An antibody Fv against a Peptoniphilus FeS cluster biogenesis domain-containing protein

The starting design was an antibody Fv whose heavy and light chains both sat against an FeS cluster biogenesis domain-containing protein from Peptoniphilus.

Target: MRIDSLALKYLHENSIDYIVIKSTMDIQFLGCACGGGTEAKIVPVVEEGRGEFKDSSKFILEVIDNINVYIGKSILNNLDDNSEVSVESKFFKKKLVVKNFKSEVLNKI

Starting design: VH: EVQLVESGGGLVKPGGSLKLSCAASGFTFSNRRMSWVRQTPEKRLEWVAMINSDGSEKYYPDSVKGRFTISRDNAKNTLYLQMSSLRSEDTAMYYCARGYFGLPNDYWGQGTLVTVSA VL: DIQMTQSPASQSASLGESVTITCLASQTVGLKIAWYQQKPGKSPQLLIYAAKALQDGVPSRFSGSGSGTKFSFKISSLQAEDFVSYYCQQTSPRSYTFGGGTKLEIK

Modelled complex:
Amino acid sequence: MRIDSLALKYLHENSIDYIVIKSTMDIQFLGCACGGGTEAKIVPVVEEGRGEFKDSSKFILEVIDNINVYIGKSILNNLDDNSEVSVESKFFKKKLVVKNFKSEVLNKI
Amino acid sequence: EVQLVESGGGLVKPGGSLKLSCAASGFTFSNRRMSWVRQTPEKRLEWVAMINSDGSEKYYPDSVKGRFTISRDNAKNTLYLQMSSLRSEDTAMYYCARGYFGLPNDYWGQGTLVTVSA
Amino acid sequence: DIQMTQSPASQSASLGESVTITCLASQTVGLKIAWYQQKPGKSPQLLIYAAKALQDGVPSRFSGSGSGTKFSFKISSLQAEDFVSYYCQQTSPRSYTFGGGTKLEIK
């Protein structure tokens, strides 16, 4: 896993000591003229923190460019060495995201 | 449960070739960085090849570069090491090892012995 | 390639004592250091990664420290099963280099 230069600059400028990568469910409605469907998939969420991350038993630690990156054990199969932490700007707000995350499509339920 | 099972070792003469295989099960092989690591009779551990999850990047130390080729077949969950121009110093136990995309080898197979002797 | 110099090559100690093993990297590796235990006739087992993080199931008597080029691995309150071999490894993305190993022997 990598951190891109813009994300690294963002982390340093905001004095962020660690990041946490975990998952959430994203539900999308697939529109079509024949009737839409629903698609549920697992997407990454990046949280930021300062100081010490104390509740780490469900996470592994990867140190990238001197940033502590805590990765949820449940999503290790959704990541590989080409996955990358980057930053997006929306509505004058910056948000950390993960590129090249291998999302699972959870049909039904 | 995770399993890595190496095969293809044996006795070979100097200048010969061998192809090692590693059968993987119990995890998503296609998401993992894989490595071959050897242990010499003197008990030194030497990394000899590394391949990323999709096989697009391969890395070798200078000691084996040009002689060894790592490859993978993600459809068959199998890792390979093609060894050529073998030398006596290549005599070792060869381990298949799994990485956690950017982490060190968290699981190792039991190894396959390669002996290079006249 | 990054060279790893591990010391000592062998160490004697008694049950209940503490030992420290050192690895020096030929250039900075940040915190990208792992420590392995190898029992006779077995493959290496990961104990510590990211210089100080314990692998799941590893007893807390094992610890790691250091950054940059100098790293230490400590075993506190030695148990009988700890008198085996230990290796450090640098884990840079493009190369994995091992230290020469340390054999720990009971006094």
């Amino acid at each position: 896993m990598r951190i891109d230069s813009l994300a690294l600059k963002y982390l340093h400028e905001n004095s962020i000591d660690y990041i946490v990568i975990k998952s959430t469910m994203d539900i999308q409605f697939l529109g079509c003229a024949c009737g839409g469907g629903t698609e549920a998939k697992i997407v990454p969420v990046v949280e930021e923190g300062r100081g010490e991350f104390k509740d780490s038993s469900k996470f592994i630690l990867e140190v990238i460019d001197n940033i502590n990156v805590y990765i949820g054990k449940s999503i290790l199969n959704n990541l590989d060495d080409n996955s990358e932490v980057s930053v997006e700007s929306k509505f004058f707000k910056k948000k950390l995201v993960v590129k090249n995350f291998k999302s699972e499509v959870l049909n039904k339920i | 449960e995770v399993q890595l099972v190496e095969s293809g070792g044996g006795l070979v003469k100097p200048g010969g070739s061998l192809k090692l295989s590693c059968a993987a099960s119990g995890f998503t092989f296609s998401n993992r960085r894989m490595s071959w690591v050897r242990q010499t009779p003197e008990k030194r551990l030497e990394w000899v090849a590394m391949i990323n999850s999709d096989g697009s990047e391969k890395y070798y130390p200078d000691s084996v570069k040009g002689r060894f080729t790592i490859s993978r077949d993600n459809a068959k969950n199998t890792l390979y090491l093609q060894m050529s121009s073998l030398r006596s110093e290549d005599t070792a136990m060869y381990y298949c090892a799994r990485g956690y995309f950017g982490l060190p080898n968290d699981y190792w197979g039991q190894g396959t012995l390669v002996t290079v002797s006249a | 390639d990054i060279q790893m110099t591990q010391s000592p090559a062998s160490q004697s100690a008694s049950l209940g004592e503490s030992v420290t093993i050192t690895c020096l990297a030929s250039q900075t590796v940040g915190l990208k250091i792992a420590w392995y235990q190898q029992k006779p006739g077995k493959s290496p087992q990961l104990l510590i990664y990211a210089a100080k993080a314990l692998q799941d199931g590893v007893p807390s008597r094992f610890s790691g420290s250091g950054s940059g080029t100098k790293f230490s691995f400590k075993i506190s309150s030695l148990q009988a099963e700890d008198f085996v071999s230990y290796y450090c490894q640098q884990t840079s993305p493009r190369s994995y280099t091992f230290g020469g190993g340390t054999k720990l022997e009971i006094k």

Numbering runs sequentially along each chain. Heavy Y100, F101 and L103, in CDR-H3, covered a largely hydrophobic patch around target I60, I71, L76 and L79. The light chain lay along target L61 and V63, while salt bridges joined heavy R33 to target D81 and light D56 to target K73. Every structure and outcome here is a computed prediction, not a laboratory measurement.

1. Three heavy substitutions, T to V at position 28, N to R at 52 and Y to F at 100, came out ahead in the prediction and became the running best. V28 still rested on target N77, and F100 on target I60 and L76, greasy neighbors suited to a plain ring. Where N52 had grazed target D81, R52 hydrogen-bonded to its backbone and to target N82, despite the nearby positive charge of target R2. The credit could not be divided.

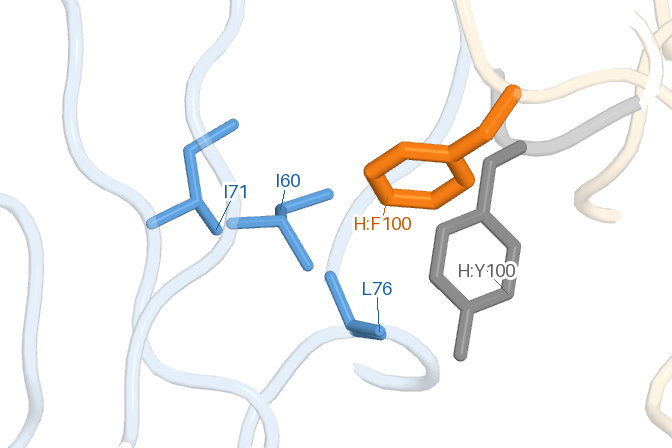
Heavy Y to F at position 100 beside target I60, I71 and L76, with the old side chain gray, the new one orange and target residues blue. The close-ups each come from a single predicted structure, whose polar contacts are dashed; only those that persist from model to model count as bonds in the text.

2. Heavy N to R at position 31 with heavy F to G at 101 was predicted to be helpful, and both were kept. R31 retained the hydrogen bond to the target N77 backbone but exchanged those to target L79 and K102 for packing. G101 surrendered the ring's broad contact, while heavy F100 reached target L79. Perhaps the lost bulk let the loop settle closer.

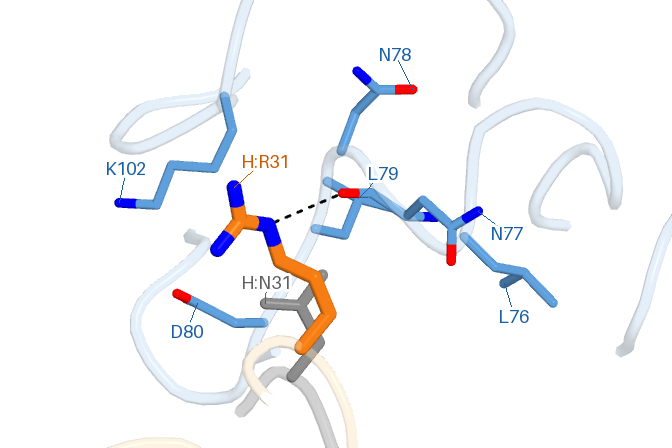
Heavy N to R at position 31 near target N77, L79 and K102.

3. Heavy V to T at position 28 and S to N at 53 put the candidate far behind in the prediction. It could not be docked reliably. S53 had hydrogen-bonded closely with target D81, a fit that the longer asparagine may have spoiled. T28, next to target N77, had been tolerated in the starting design.

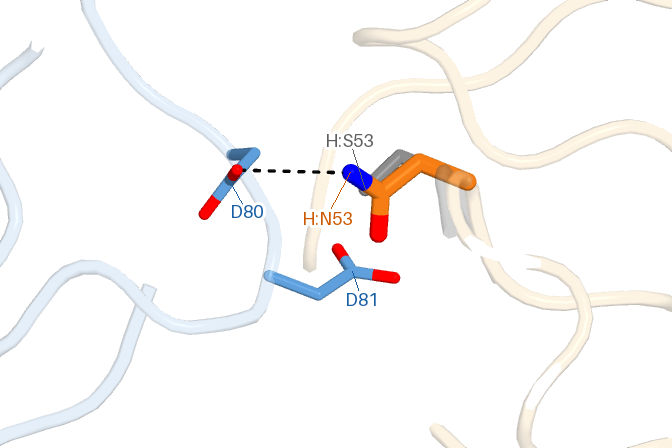
Heavy S to N at position 53 beside target D80 and D81.

4. With heavy R to P at position 31 and K to Q at 58, the candidate came out ahead in the prediction and became the running best. P31 leaned on target D80, giving up the arginine's contacts with target N77, L79 and K102. Neither residue at 58 engaged the target consistently, so the contacts did not explain the gain.

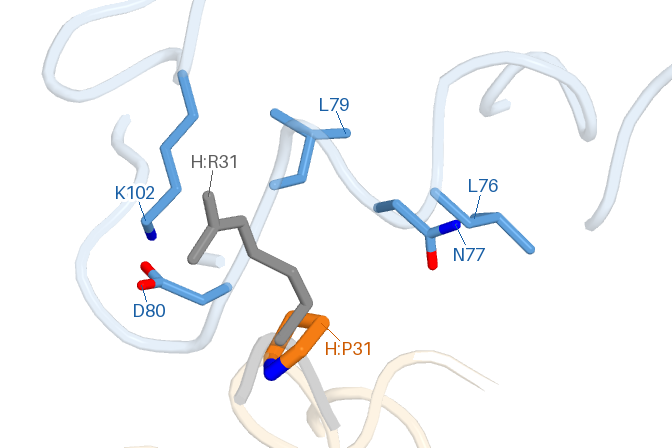
Heavy R to P at position 31 near target N77, D80 and K102.

5. Heavy R to K at position 33, heavy R to Y at 52 and light A to V at 50 were predicted to be very harmful together. No dependable pose emerged. Lysine may have matched target D81 less well than the forked tip of R33, or valine may have crowded target L61. Tyrosine also replaced an arginine that had hydrogen-bonded to target D81 and N82.

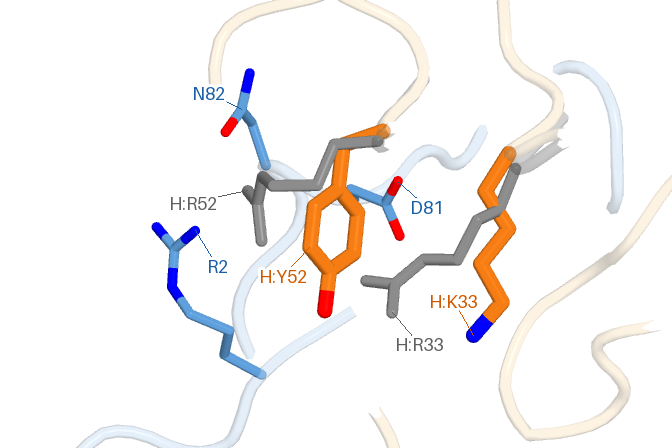
Heavy R to Y at position 52 and R to K at 33, overlaid on the earlier pose near target R2, D81 and N82.

6. Heavy L to Y at position 103 plus light Y to M at 49 came out far behind in the prediction. The placement became uncertain. L103 had nestled against target I60 and E62, possibly leaving little room for a ring. Methionine lacked the hydroxyl with which framework residue Y49 could bond to the target L61 backbone.

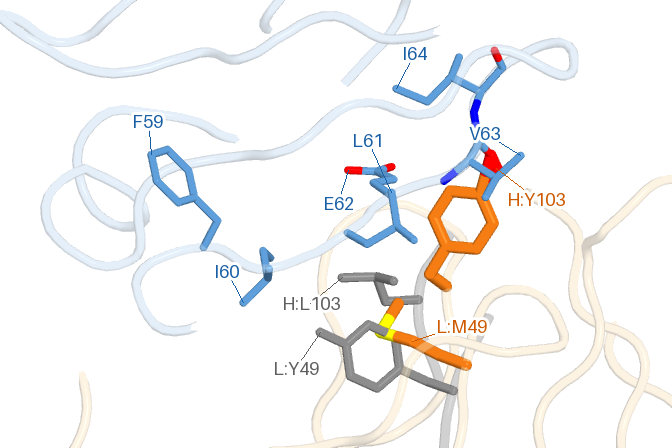
Heavy L to Y at position 103 and light Y to M at 49 along target I60, L61 and E62.

7. A candidate with heavy V to T at position 28 and R to L at 32 fell far behind in the prediction. V28 had touched target N77, whereas R32 had only brushed target L76. Such light contact hardly explained why a reliable pose disappeared, though R32 may have supported its own loop.

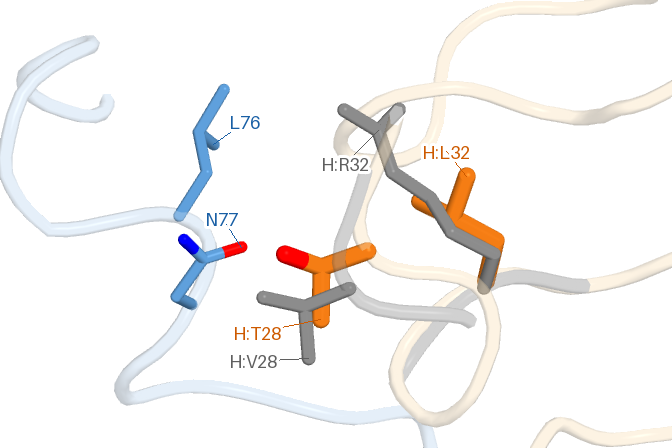
Heavy V to T at position 28 and R to L at 32 near target L76 and N77.

8. Heavy S to D at position 53 and light Y to W at 49 were predicted to be strongly harmful. The complex had no trustworthy arrangement. Aspartate would have set a negative charge against target D81, and tryptophan would have brought a larger ring, without a hydroxyl, to target L61.

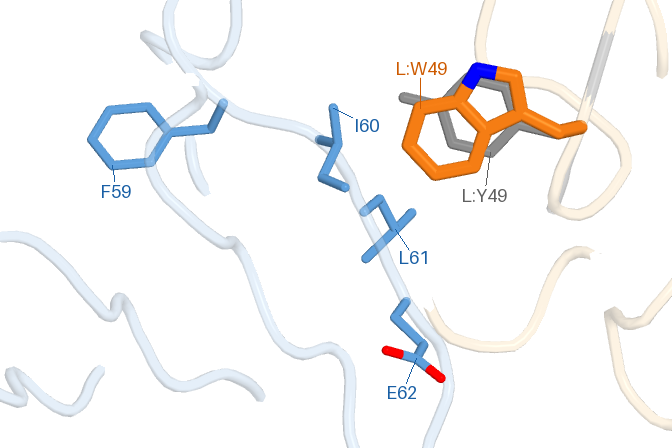
Light Y to W at position 49, overlaid on the earlier pose beside target L61.

9. Heavy S to D at position 53, F to W at 100 and L to R at 103 also came out far behind in the prediction. Docking was again unresolved. Besides possible repulsion from target D81, the candidate added bulk where F100 had fitted among target I60, L76 and L79, and charge where L103 had covered target I60.

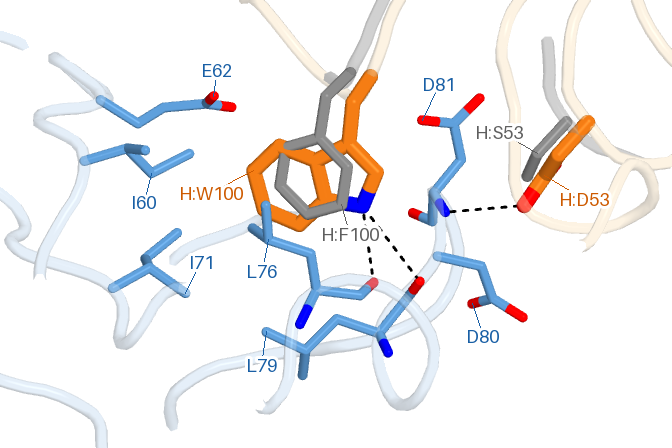
Heavy F to W at position 100 and S to D at 53 near target I60, L76, L79 and D81.

10. Heavy F to Y at position 100, heavy G to A at 102 and light Y to R at 49 came out behind in the prediction. Y100 gained hydrogen bonds to the target L76 and L79 backbones, and A102 preserved the backbone bond to target E62. However, heavy Y100 and L103 lost contact with target I60, and light R49 shifted there from target L61. The new bonds apparently did not repay the lost packing.

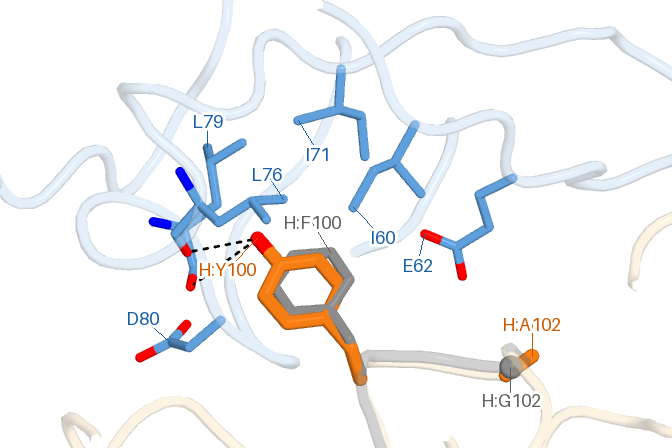
Heavy F to Y at position 100 and G to A at 102 near target I60, E62, L76 and L79.

11. Heavy D to N at position 54 with light A to F at 50 was predicted to be very harmful. No convincing pose remained. Asparagine could in principle have kept the hydrogen bond from D54 to target N82, so crowding of target L61 by phenylalanine seemed the likelier cause.

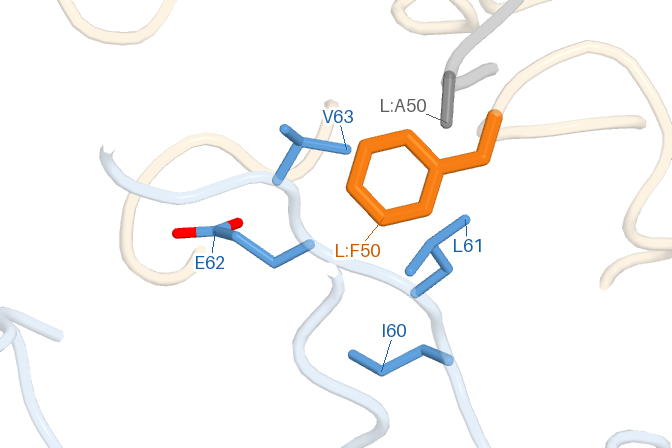
Light A to F at position 50 beside target L61 and V63.

12. Heavy P to R at position 31 and light S to V at 95 were predicted to be harmless, but without a gain they were not kept. R31 traded contact with target D80 for target N77 and K102, while light position 95 had no lasting contact either way. Heavy position 31 appeared permissive.

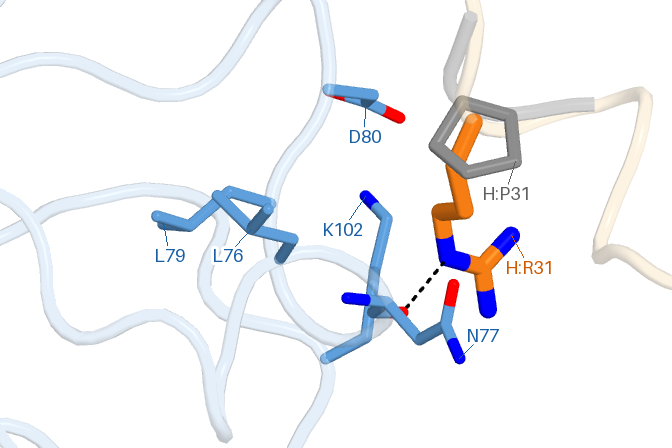
Heavy P to R at position 31 near target N77, D80 and K102.

13. Heavy D to F at position 54 and G to P at 102 left the candidate far behind in the prediction. Its position on the target was undetermined. Phenylalanine's side chain could not hydrogen-bond to target N82, and proline lacked the backbone NH that G102 probably offered to target E62.

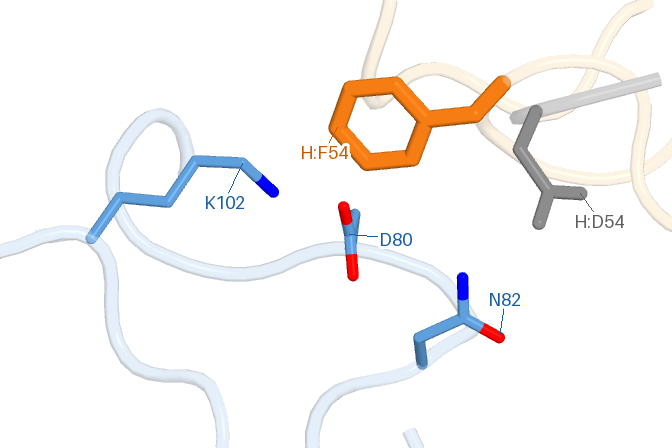
Heavy D to F at position 54, overlaid on the earlier pose near target D80, N82 and K102.

14. Heavy R to Y at position 52 with light A to P at 53 came out ahead in the prediction and became the running best. Y52 lay against target D81, dropping the arginine's hydrogen bonds but also its possible repulsion from target R2. P53 newly skimmed target L61, and light K32 added packing against target V63. Tyrosine alone therefore seemed unlikely to have caused the setback in candidate 5.

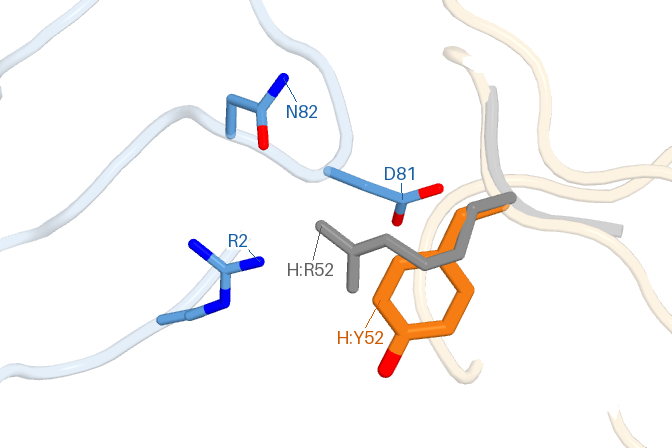
Heavy R to Y at position 52 near target R2, D81 and N82.

15. Heavy P to R at position 31 and S to T at 53 came out level in the prediction and were not adopted. R31 replaced the proline's faint contacts by engaging target N77 and K102. T53, still bearing a hydroxyl, preserved the serine's hydrogen bonds with target D81 and also touched target D80.

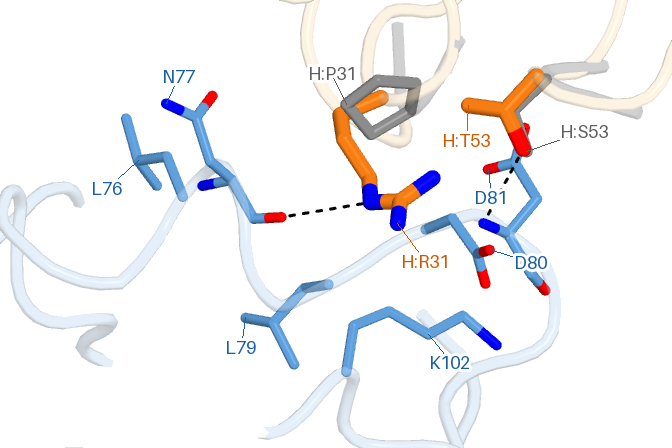
Heavy S to T at position 53 and P to R at 31 near target N77, D80, D81 and K102.

16. Heavy S to T at position 53 with light P to S at 93 was predicted to be severely harmful. No credible pose was found. Since T53 had suited target D81 in candidate 15, suspicion fell on losing P93, which had no consistent target contact but may have shaped CDR-L3. Alternatively, T53 may have needed heavy R31.

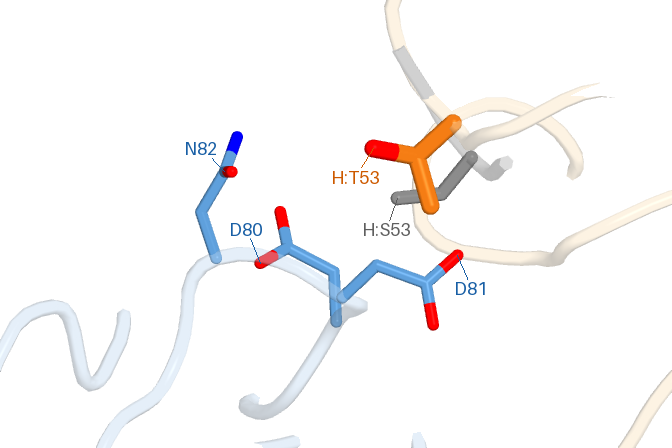
Heavy S to T at position 53, overlaid on the earlier pose near target D80, D81 and N82.

Candidate 14 was the best overall, far ahead of the start in the prediction and with a confidently modelled interface. It carried the substitutions heavy V28, P31, Y52, Q58, F100 and G101, and light P53.

Final design: VH: EVQLVESGGGLVKPGGSLKLSCAASGFVFSPRRMSWVRQTPEKRLEWVAMIYSDGSEQYYPDSVKGRFTISRDNAKNTLYLQMSSLRSEDTAMYYCARGFGGLPNDYWGQGTLVTVSA VL: DIQMTQSPASQSASLGESVTITCLASQTVGLKIAWYQQKPGKSPQLLIYAAKPLQDGVPSRFSGSGSGTKFSFKISSLQAEDFVSYYCQQTSPRSYTFGGGTKLEIK

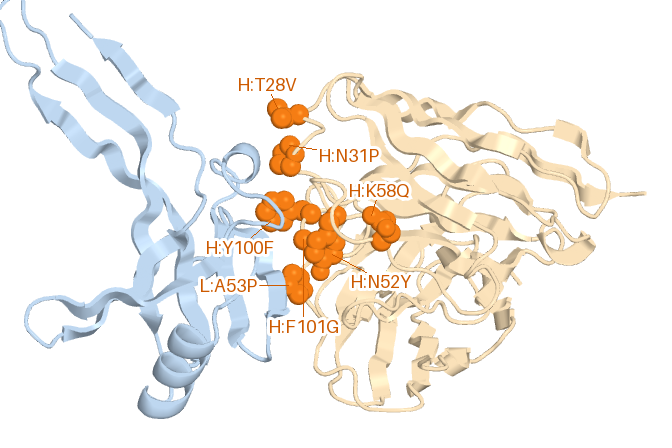
The whole final complex, with the target pale blue, the binder pale orange and side chains that differ from the start as orange spheres.

The predictions favored a snug hydrophobic center: heavy F100 against target I60, I71, L76 and L79, heavy L103 against target I60, and small residues between them, with the heavy G102 backbone bonding to target E62. Around target D81 they favored heavy R33 for the salt bridge, an uncharged ring at heavy 52 and a small hydroxyl side chain at heavy 53, with heavy D54 bonding to target N82. Light Y49 and the small A50 covered target L61, light K32 held target V63, and light D56 paired with target K73. Heavy V28 rested on target N77, while heavy 31 accepted proline or arginine.

Because substitutions came in groups, the warnings remain inferences. The predictions disfavored negative charge at heavy 53, proline at heavy 102, extra bulk at heavy 100, heavy 103 or light 50, and replacing light Y49 or P93.